Tuning an antibody against a plant retrotransposon Pol protein

A cysteine sits on a helix at this binding site, directly after a tryptophan, offering a nonpolar foothold among charged neighbours. It belongs to the retrovirus-related Pol polyprotein from transposon TNT 1-94 of Lithospermum erythrorhizon, and the sequence used here may be a single domain of that protein. All structures and binding outcomes below come from computation rather than measurement.

The target: MGGKSLKVENFTRRNSFSLWQIKVRALLKREGFWTPLLKPAPNPEPENMAHSMLLLSLEDDIIAEVSEQDIVAELWCKLENLYMTKSLTNKLILKQRLFGLRM

The starting antibody Fv: VH: QVQLQQSGDDLVKPGASVKLSCKASGYTFTDYNMDWIKQRPGQGLEWIGRIRPDNGKIYYNEIFKGKATLTVDISSSTAYIQLSSLSSEDSAVYFCARGDRRVYEDDYWGQGTSVTVSS VL: DIQMTQSPASLSASVGETVTITCRTSGDIDPFLAWYQQKQGKSPQLLVYNAEFLADGVPSRFSGSGSVTQYTLKISSLQPEDFGNYYCQHPTYSSITFGGGTKVEIK

Predicted structure:
Amino acid sequence: MGGKSLKVENFTRRNSFSLWQIKVRALLKREGFWTPLLKPAPNPEPENMAHSMLLLSLEDDIIAEVSEQDIVAELWCKLENLYMTKSLTNKLILKQRLFGLRM
Amino acid sequence: QVQLQQSGDDLVKPGASVKLSCKASGYTFTDYNMDWIKQRPGQGLEWIGRIRPDNGKIYYNEIFKGKATLTVDISSSTAYIQLSSLSSEDSAVYFCARGDRRVYEDDYWGQGTSVTVSS
Amino acid sequence: DIQMTQSPASLSASVGETVTITCRTSGDIDPFLAWYQQKQGKSPQLLVYNAEFLADGVPSRFSGSGSVTQYTLKISSLQPEDFGNYYCQHPTYSSITFGGGTKVEIK
């Protein structure tokens, strides 16, 4: 299915992690690099390509935070831990500030 | 052949500490994580923590912070768990398990060490 | 933190039956879900990793499937050696969560 190209916006602190993750997963599946993320083989080239594709879909300040994850599964899990948890934590912090002022 | 040989079972008194060992062989010790898992009699599996021998990082399940201390000795390819201030709730089988960094699965498990805390 | 709910808690089945065990998660963990088997008095054994891939040496009558928040382990043509406990598991680089387990008993 060559010839159709959809851009996946980089993940930034301003956009939805969940939506970005859905889109980048779809891109990895389309390009044949989702399976190498899930089932590593002795040849690391497809796994390294998946890592590169994932890394290049991040804004620079996010890359800096996850630069030590050189295995694509580590990078994927680290992003989830940081940005699903951070988003939830930020919501809880904002709620505490708002309710603390009113309570 | 990958093997994780755990130390022998222990009978201990409340308030004491115990240190359990897990000796790895058949692979490069620093290439894999080591997980520790608790199982009380007739109950499910409970993750205690993970240690990365390659960089010394330790991740604890929050409920085991202060109870468990994970260490490794790279030269002997051995992982350790120390359990402190033992009570009857600590009576369980303790497993070590080798964790694959690429898929995070525990592919090889030790035989388990039974710790019994008797009052 | 991700909560893992296994169902059923137990089931009884005869040799030759097909059984299905379900694991539901409180958040999207796709694809990081594993299945373990533990026979009485033994250490757990990895069956399935990343939702659908069989570990080495696992018979093909075991299969994993699922996505997002719902995952299934299927045991086709149950054998006598398949009776025991089954656990789903969600791993990350920094944490592991196990499901509560499913006991598979002989009918």

Numbering runs sequentially along each chain and follows no antibody scheme. Antibody residues are marked heavy or light, and all others belong to the target.

The cysteine is Cys77, and heavy Tyr104, light Phe32 and light Tyr93 gather around it. In CDR-H3, heavy Arg101 and Arg102 pair with the target's Glu74 and Glu47, while the light chain covers the stretch around Leu38 and Lys39. Each mutant is built on the working design, the best so far, and compared with it.

Light P31A + F32L shrinks neighbouring residues in CDR-L1, where the proline touches the target's Trp34 and Leu38 and the phenylalanine rests on Leu37, Trp76 and Cys77. Predicted affinity falls sharply. The mutant cannot be placed reliably on the target, so it has no new contacts to read. Smaller side chains may leave this hydrophobic patch poorly covered, though either mutation could be responsible.

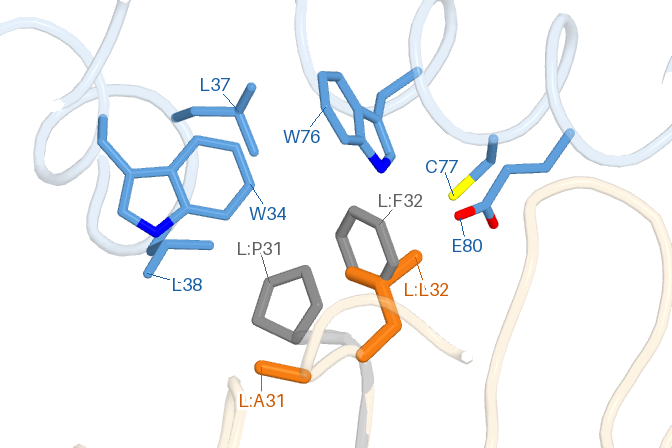
Light P31A + F32L is overlaid on the earlier pose near Trp34, Leu38 and Trp76, with old side chains gray, new ones orange and target residues blue. These views use one predicted model apiece and draw its polar contacts as dashes; the text counts only contacts that most of the models share.

Heavy Y104F + light I29V removes the hydroxyl from a ring lying against Ala73, Glu74 and Cys77, and trims a CDR-L1 residue with no lasting target contact. The modelled interface improves greatly, and this becomes the working design. Heavy Phe104 keeps the same partners. Light Phe32 now reaches Ala73 and light Tyr93 reaches Glu74, while hydrogen bonds from light Asp30 to Arg25 and from light Tyr93 to Lys78 disappear. Burying a ring without its hydroxyl may cost less, but the valine could also help by adjusting its loop.

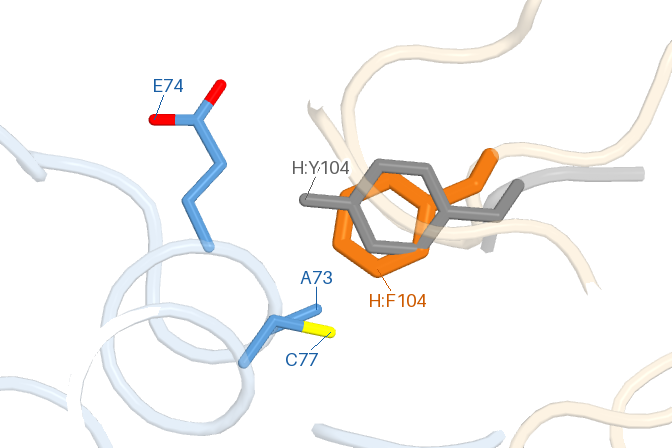
Heavy Y104F is shown beside the target's Ala73, Glu74 and Cys77.

Heavy R102F + F104G changes that ring again, along with an arginine that lies against Pro40 and Ile71, hydrogen-bonds to the Ala41 backbone and forms a salt bridge with Glu47. The pair is predicted to be very harmful, and no dependable binding geometry emerges. Phenylalanine cannot supply the arginine's polar bonds, and glycine has no side chain to lay over Cys77, so either loss could explain the result.

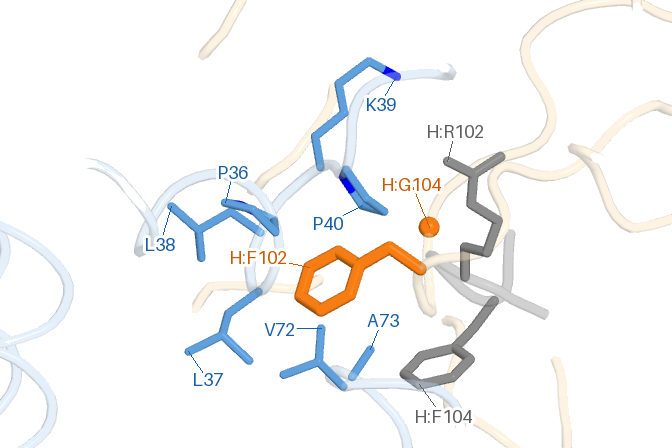
Heavy R102F + F104G is shown near the target's Leu37, Pro40 and Ala73.

Heavy F104P + light P31F exchanges residue types between the heavy position touching Ala73, Glu74 and Cys77 and the light position touching Trp34 and Leu38. Predicted binding is greatly reduced, with the antibody's placement left uncertain. Proline gives up the aromatic surface and constrains the CDR-H3 backbone, while phenylalanine may be too bulky for light position 31.

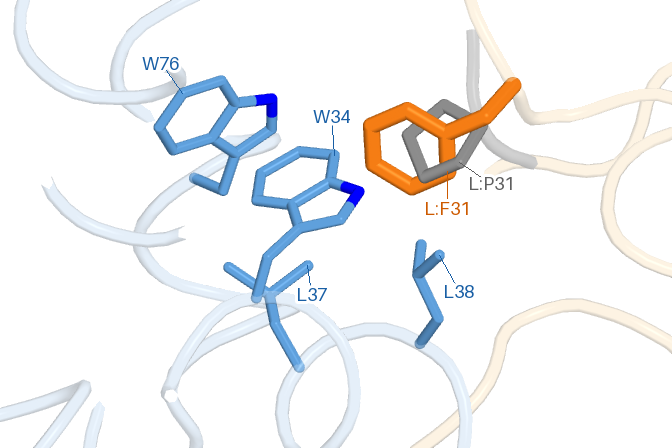
Light P31F is shown with the target's Trp34, Leu37, Leu38 and Trp76.

Heavy E105Q + light P31V neutralizes a CDR-H3 residue that has no regular target partner and replaces the proline next to Trp34 and Leu38. Predicted affinity rises, and both mutations are carried forward. Light Val31 touches only Leu38, and light Phe32 leaves Ala73, but light Asp30 gains a hydrogen bond to Trp76 and moves up against the like-charged Glu80. Valine may let CDR-L1 settle differently while staying compact and nonpolar. Removing a negative charge may also suit this acid-rich site.

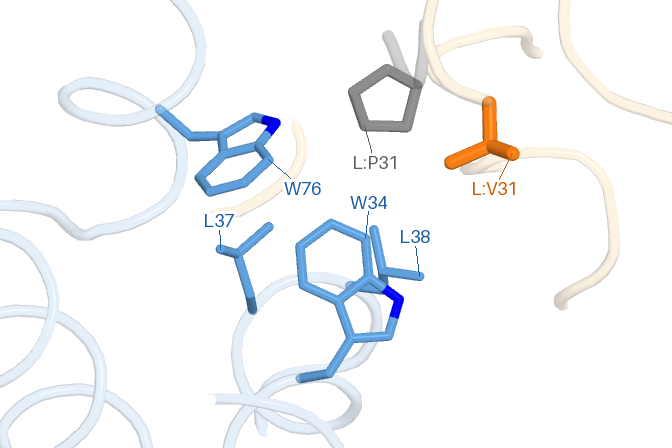
Light P31V is shown with the target's Trp34, Leu37, Leu38 and Trp76.

Heavy R101N + R102Y replaces both arginines at the contact face. The first now forms salt bridges with Asp70 and Glu74 and touches Ile71, and the second holds Glu47, Ala41, Pro40 and Ile71. The change is predicted to destabilize the complex severely, and no trustworthy arrangement is found. Neutral side chains probably leave the target's carboxylates without the charged partners they had.

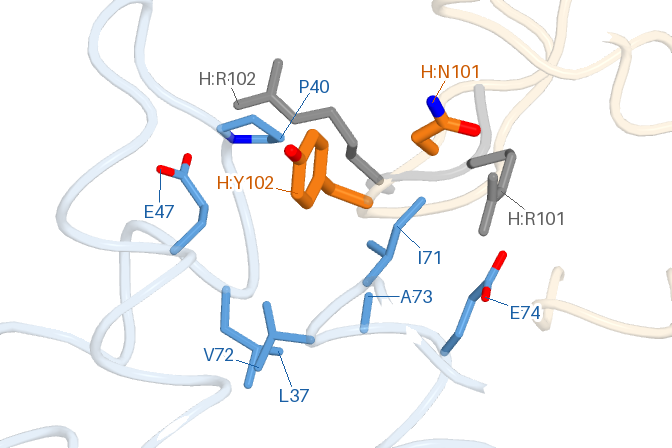
Heavy R101N + R102Y is shown near the target's Pro40, Glu47, Ile71 and Glu74.

Light F32P + F53M removes aromatic rings from CDR-L1, against Trp76 and Cys77, and from CDR-L2, against Leu38 and Lys39. The modelled interface deteriorates badly. Light Pro32 makes no persistent contact, light Met53 keeps only Lys39, and the antibody shifts on the target. Heavy Arg52 picks up Asp70 and the Glu68 backbone, but light Asp30 loses its hold on Arg25, Trp76 and Glu80. The rings probably help seat the light chain, and new polar bonds elsewhere do not appear to make up for them.

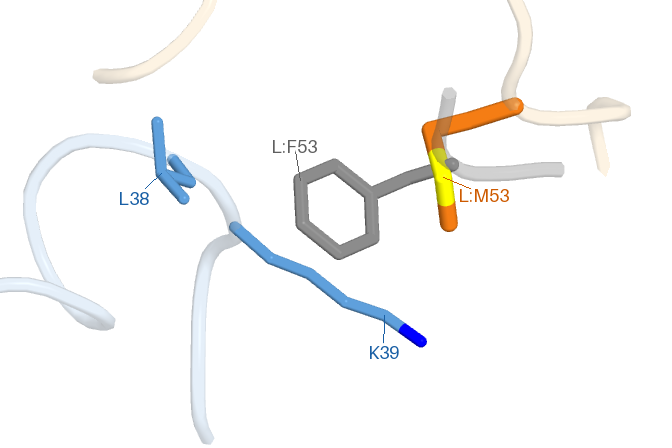
Light F53M is shown beside the target's Leu38 and Lys39.

Heavy V103W + light D30Y puts large aromatics in place of a valine touching Pro40 and an aspartate that pairs with Arg25, hydrogen-bonds to Trp76 and lies near Glu80. Predicted affinity falls steeply, and the model offers no reliable complex. Tryptophan may crowd the loop around Pro40, while tyrosine gives up the charge that complements Arg25.

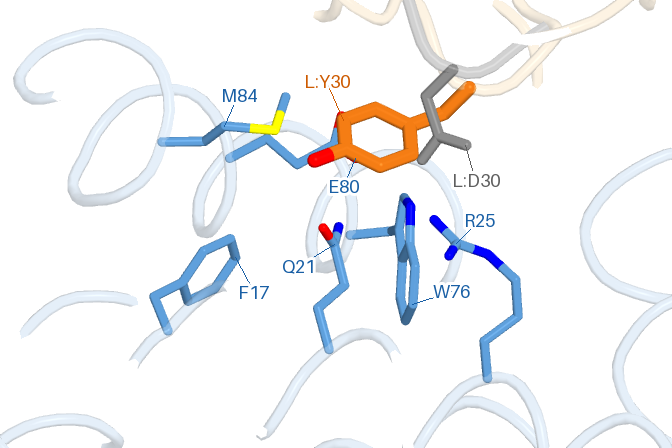
Light D30Y is overlaid on the earlier pose among the target's Arg25, Trp76 and Glu80.

Heavy R102Y + light F53L alters the arginine bonded to Glu47 and Ala41 and the ring covering Leu38 and Lys39. This combination is predicted to be highly harmful, leaving the binding mode unresolved. Keeping heavy Arg101 is thus not enough to rescue a tyrosine at heavy 102 here, although the leucine may do damage of its own by offering less flat surface than phenylalanine.

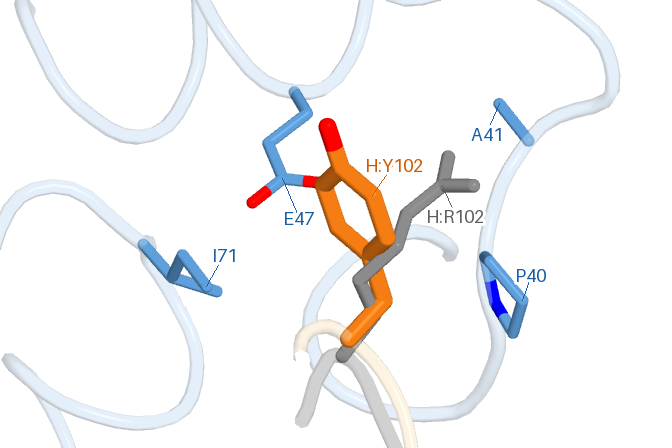
Heavy R102Y is shown with the target's Pro40, Ala41, Glu47 and Ile71.

Heavy R102K + light Y49R swaps the same arginine for another positive residue and replaces a framework tyrosine that only grazes Leu38 and Lys39. Predicted binding is much reduced. Heavy Lys102 touches Glu47 and Ile71 without the salt bridge or the backbone hydrogen bond, and light Arg49 meets Pro40. Heavy Arg101 loses its salt bridges and light Val31 leaves Leu38, although heavy Arg52 gains Glu74 and heavy Val103 gains Leu38 and Lys39. Arginine's reach and broad guanidinium group may matter beyond charge at heavy 102, but a new positive charge near Lys39 could also be disruptive.

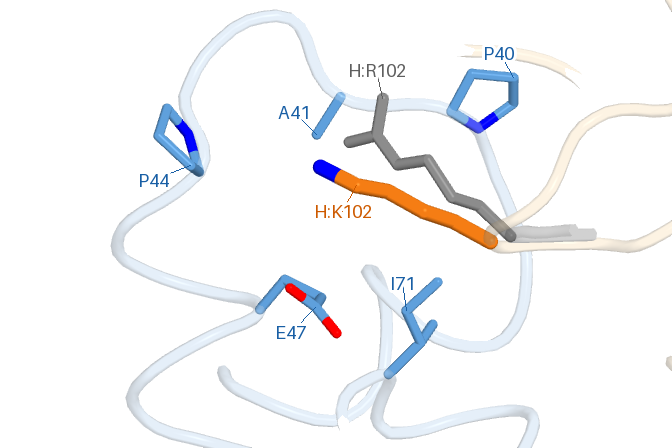
Heavy R102K is shown near the target's Pro40, Ala41, Glu47 and Ile71.

Light G27S + D28S changes a CDR-L1 glycine with no steady partner and an aspartate that just brushes Met84. Predicted binding is essentially unchanged, and the working design stays as it is. Neither serine engages the target consistently, which suggests that these positions lie outside the functional interface.

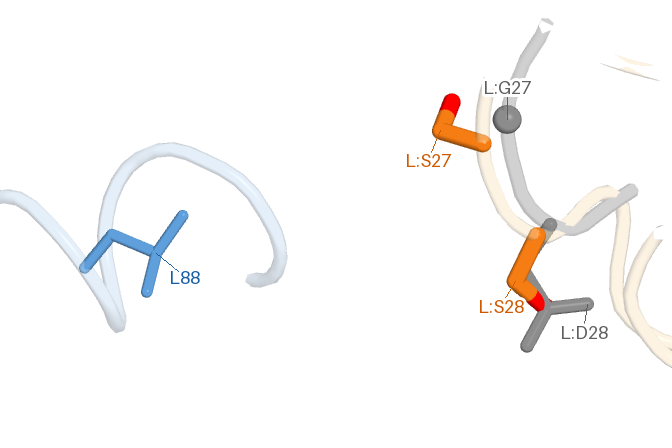
Light G27S + D28S is shown with the target's Leu88.

Light D30N + Y93F neutralizes the aspartate that lies among Arg25, Trp76 and Glu80 and takes the hydroxyl off a CDR-L3 ring resting on Glu74, Cys77 and Lys78. The modelled interface deteriorates. Light Asn30 hydrogen-bonds to Arg25 and Glu80 but lacks the salt bridge and the bond to Trp76. Light Phe93 keeps the tyrosine's partners, and light Phe32 gains Leu37. Attraction to Arg25 may be worth more than relief from repulsion by Glu80, though the missing hydroxyl could contribute.

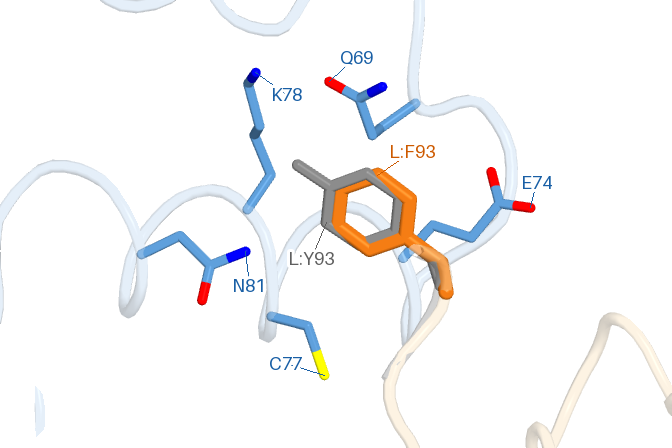
Light Y93F is shown among the target's Gln69, Glu74, Cys77, Lys78 and Asn81.

Light F53E + T92L puts an acid in place of the ring on Leu38 and Lys39 and enlarges a threonine that touches Cys77. Together they are predicted to destabilize the complex greatly, and the mutant finds no well-defined position. Glutamate might in principle pair with Lys39, but it is a poor cover for Leu38, and leucine may not fit beside Cys77.

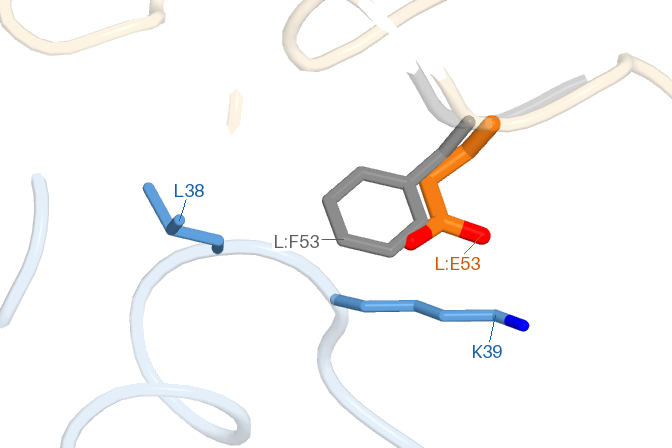
Light F53E is overlaid on the earlier pose beside the target's Leu38 and Lys39.

Heavy R101H + light N50M replaces the arginine paired with Asp70 and Glu74 and an asparagine that touches Leu38 and hydrogen-bonds to its backbone. Predicted affinity falls a long way, with no credible docking to inspect. Histidine is shorter and mostly uncharged, and methionine's side chain cannot make that hydrogen bond, so each plausibly removes a polar anchor.

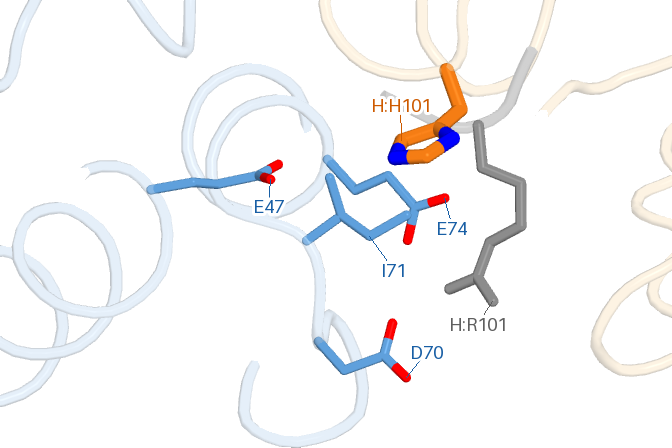
Heavy R101H is shown with the target's Glu47, Asp70, Ile71 and Glu74.

Heavy R52P + V103I changes a CDR-H2 arginine in marginal contact with Glu74 and adds a methyl group to the valine against Pro40. The pair is predicted to be helpful and is kept. Heavy Ile103 stays on Pro40, while heavy Pro52 has no stable target contact. Heavy Arg101 now also lies against Glu74, light Phe32 reaches Leu38 and light Tyr93 hydrogen-bonds to Gln69, whereas heavy Phe104 leaves Ala73 and light Asp30 eases off Glu80. Isoleucine may fill the space beside Pro40 better, but the contacts do not reveal which mutation brings the gain.

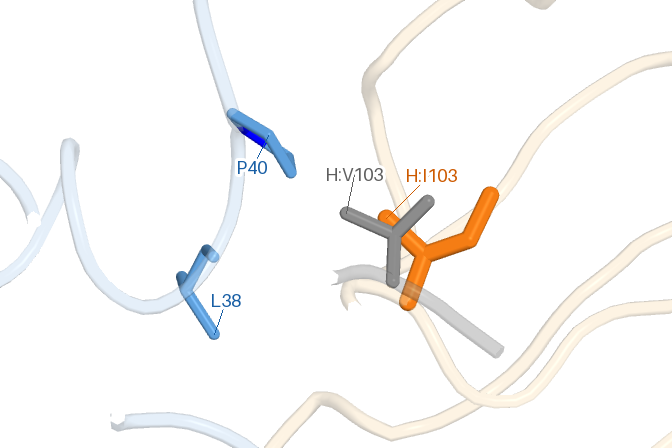
Heavy V103I is shown beside the target's Leu38 and Pro40.

The best design overall carries heavy R52P + V103I + Y104F + E105Q and light I29V + P31V. Its predicted binding is greatly improved over the start, and its interface is modelled with confidence.

The final sequence: VH: QVQLQQSGDDLVKPGASVKLSCKASGYTFTDYNMDWIKQRPGQGLEWIGRIPPDNGKIYYNEIFKGKATLTVDISSSTAYIQLSSLSSEDSAVYFCARGDRRIFQDDYWGQGTSVTVSS VL: DIQMTQSPASLSASVGETVTITCRTSGDVDVFLAWYQQKQGKSPQLLVYNAEFLADGVPSRFSGSGSVTQYTLKISSLQPEDFGNYYCQHPTYSSITFGGGTKVEIK

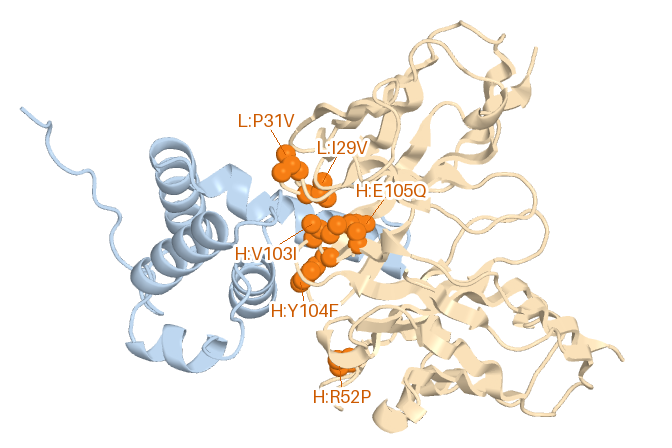
The whole final complex is shown with the target pale blue, the antibody pale orange and side chains that differ from the start as orange spheres.

Because mutations came in pairs, the preferences at individual positions are inferences. The predictions favor arginine at heavy 101 for the target's Asp70 and Glu74, and at heavy 102 for Glu47 and the Ala41 backbone. They favor aromatic rings at heavy 104 and light 93 over Cys77, at light 32 against Trp76 and Leu38, and at light 53 across Leu38 and Lys39. Modest branched side chains suit the remaining nonpolar spots, with isoleucine at heavy 103 on Pro40 and valine at light 31 on Leu38. Light Asp30 supplies a negative charge for Arg25, light Asn50 bonds to the Leu38 backbone, and light Tyr93 and Ser94 add hydrogen bonds to Gln69 and Asn81.

The predictions argue against replacing either anchoring arginine, even with lysine at heavy 102, and against trading the contact rings for nonaromatic residues, neutralizing light Asp30 or forcing large aromatics into light 31 and heavy 103. What they favor is keeping those anchors while making small changes beside them, with more freedom at residues that have little contact with the target.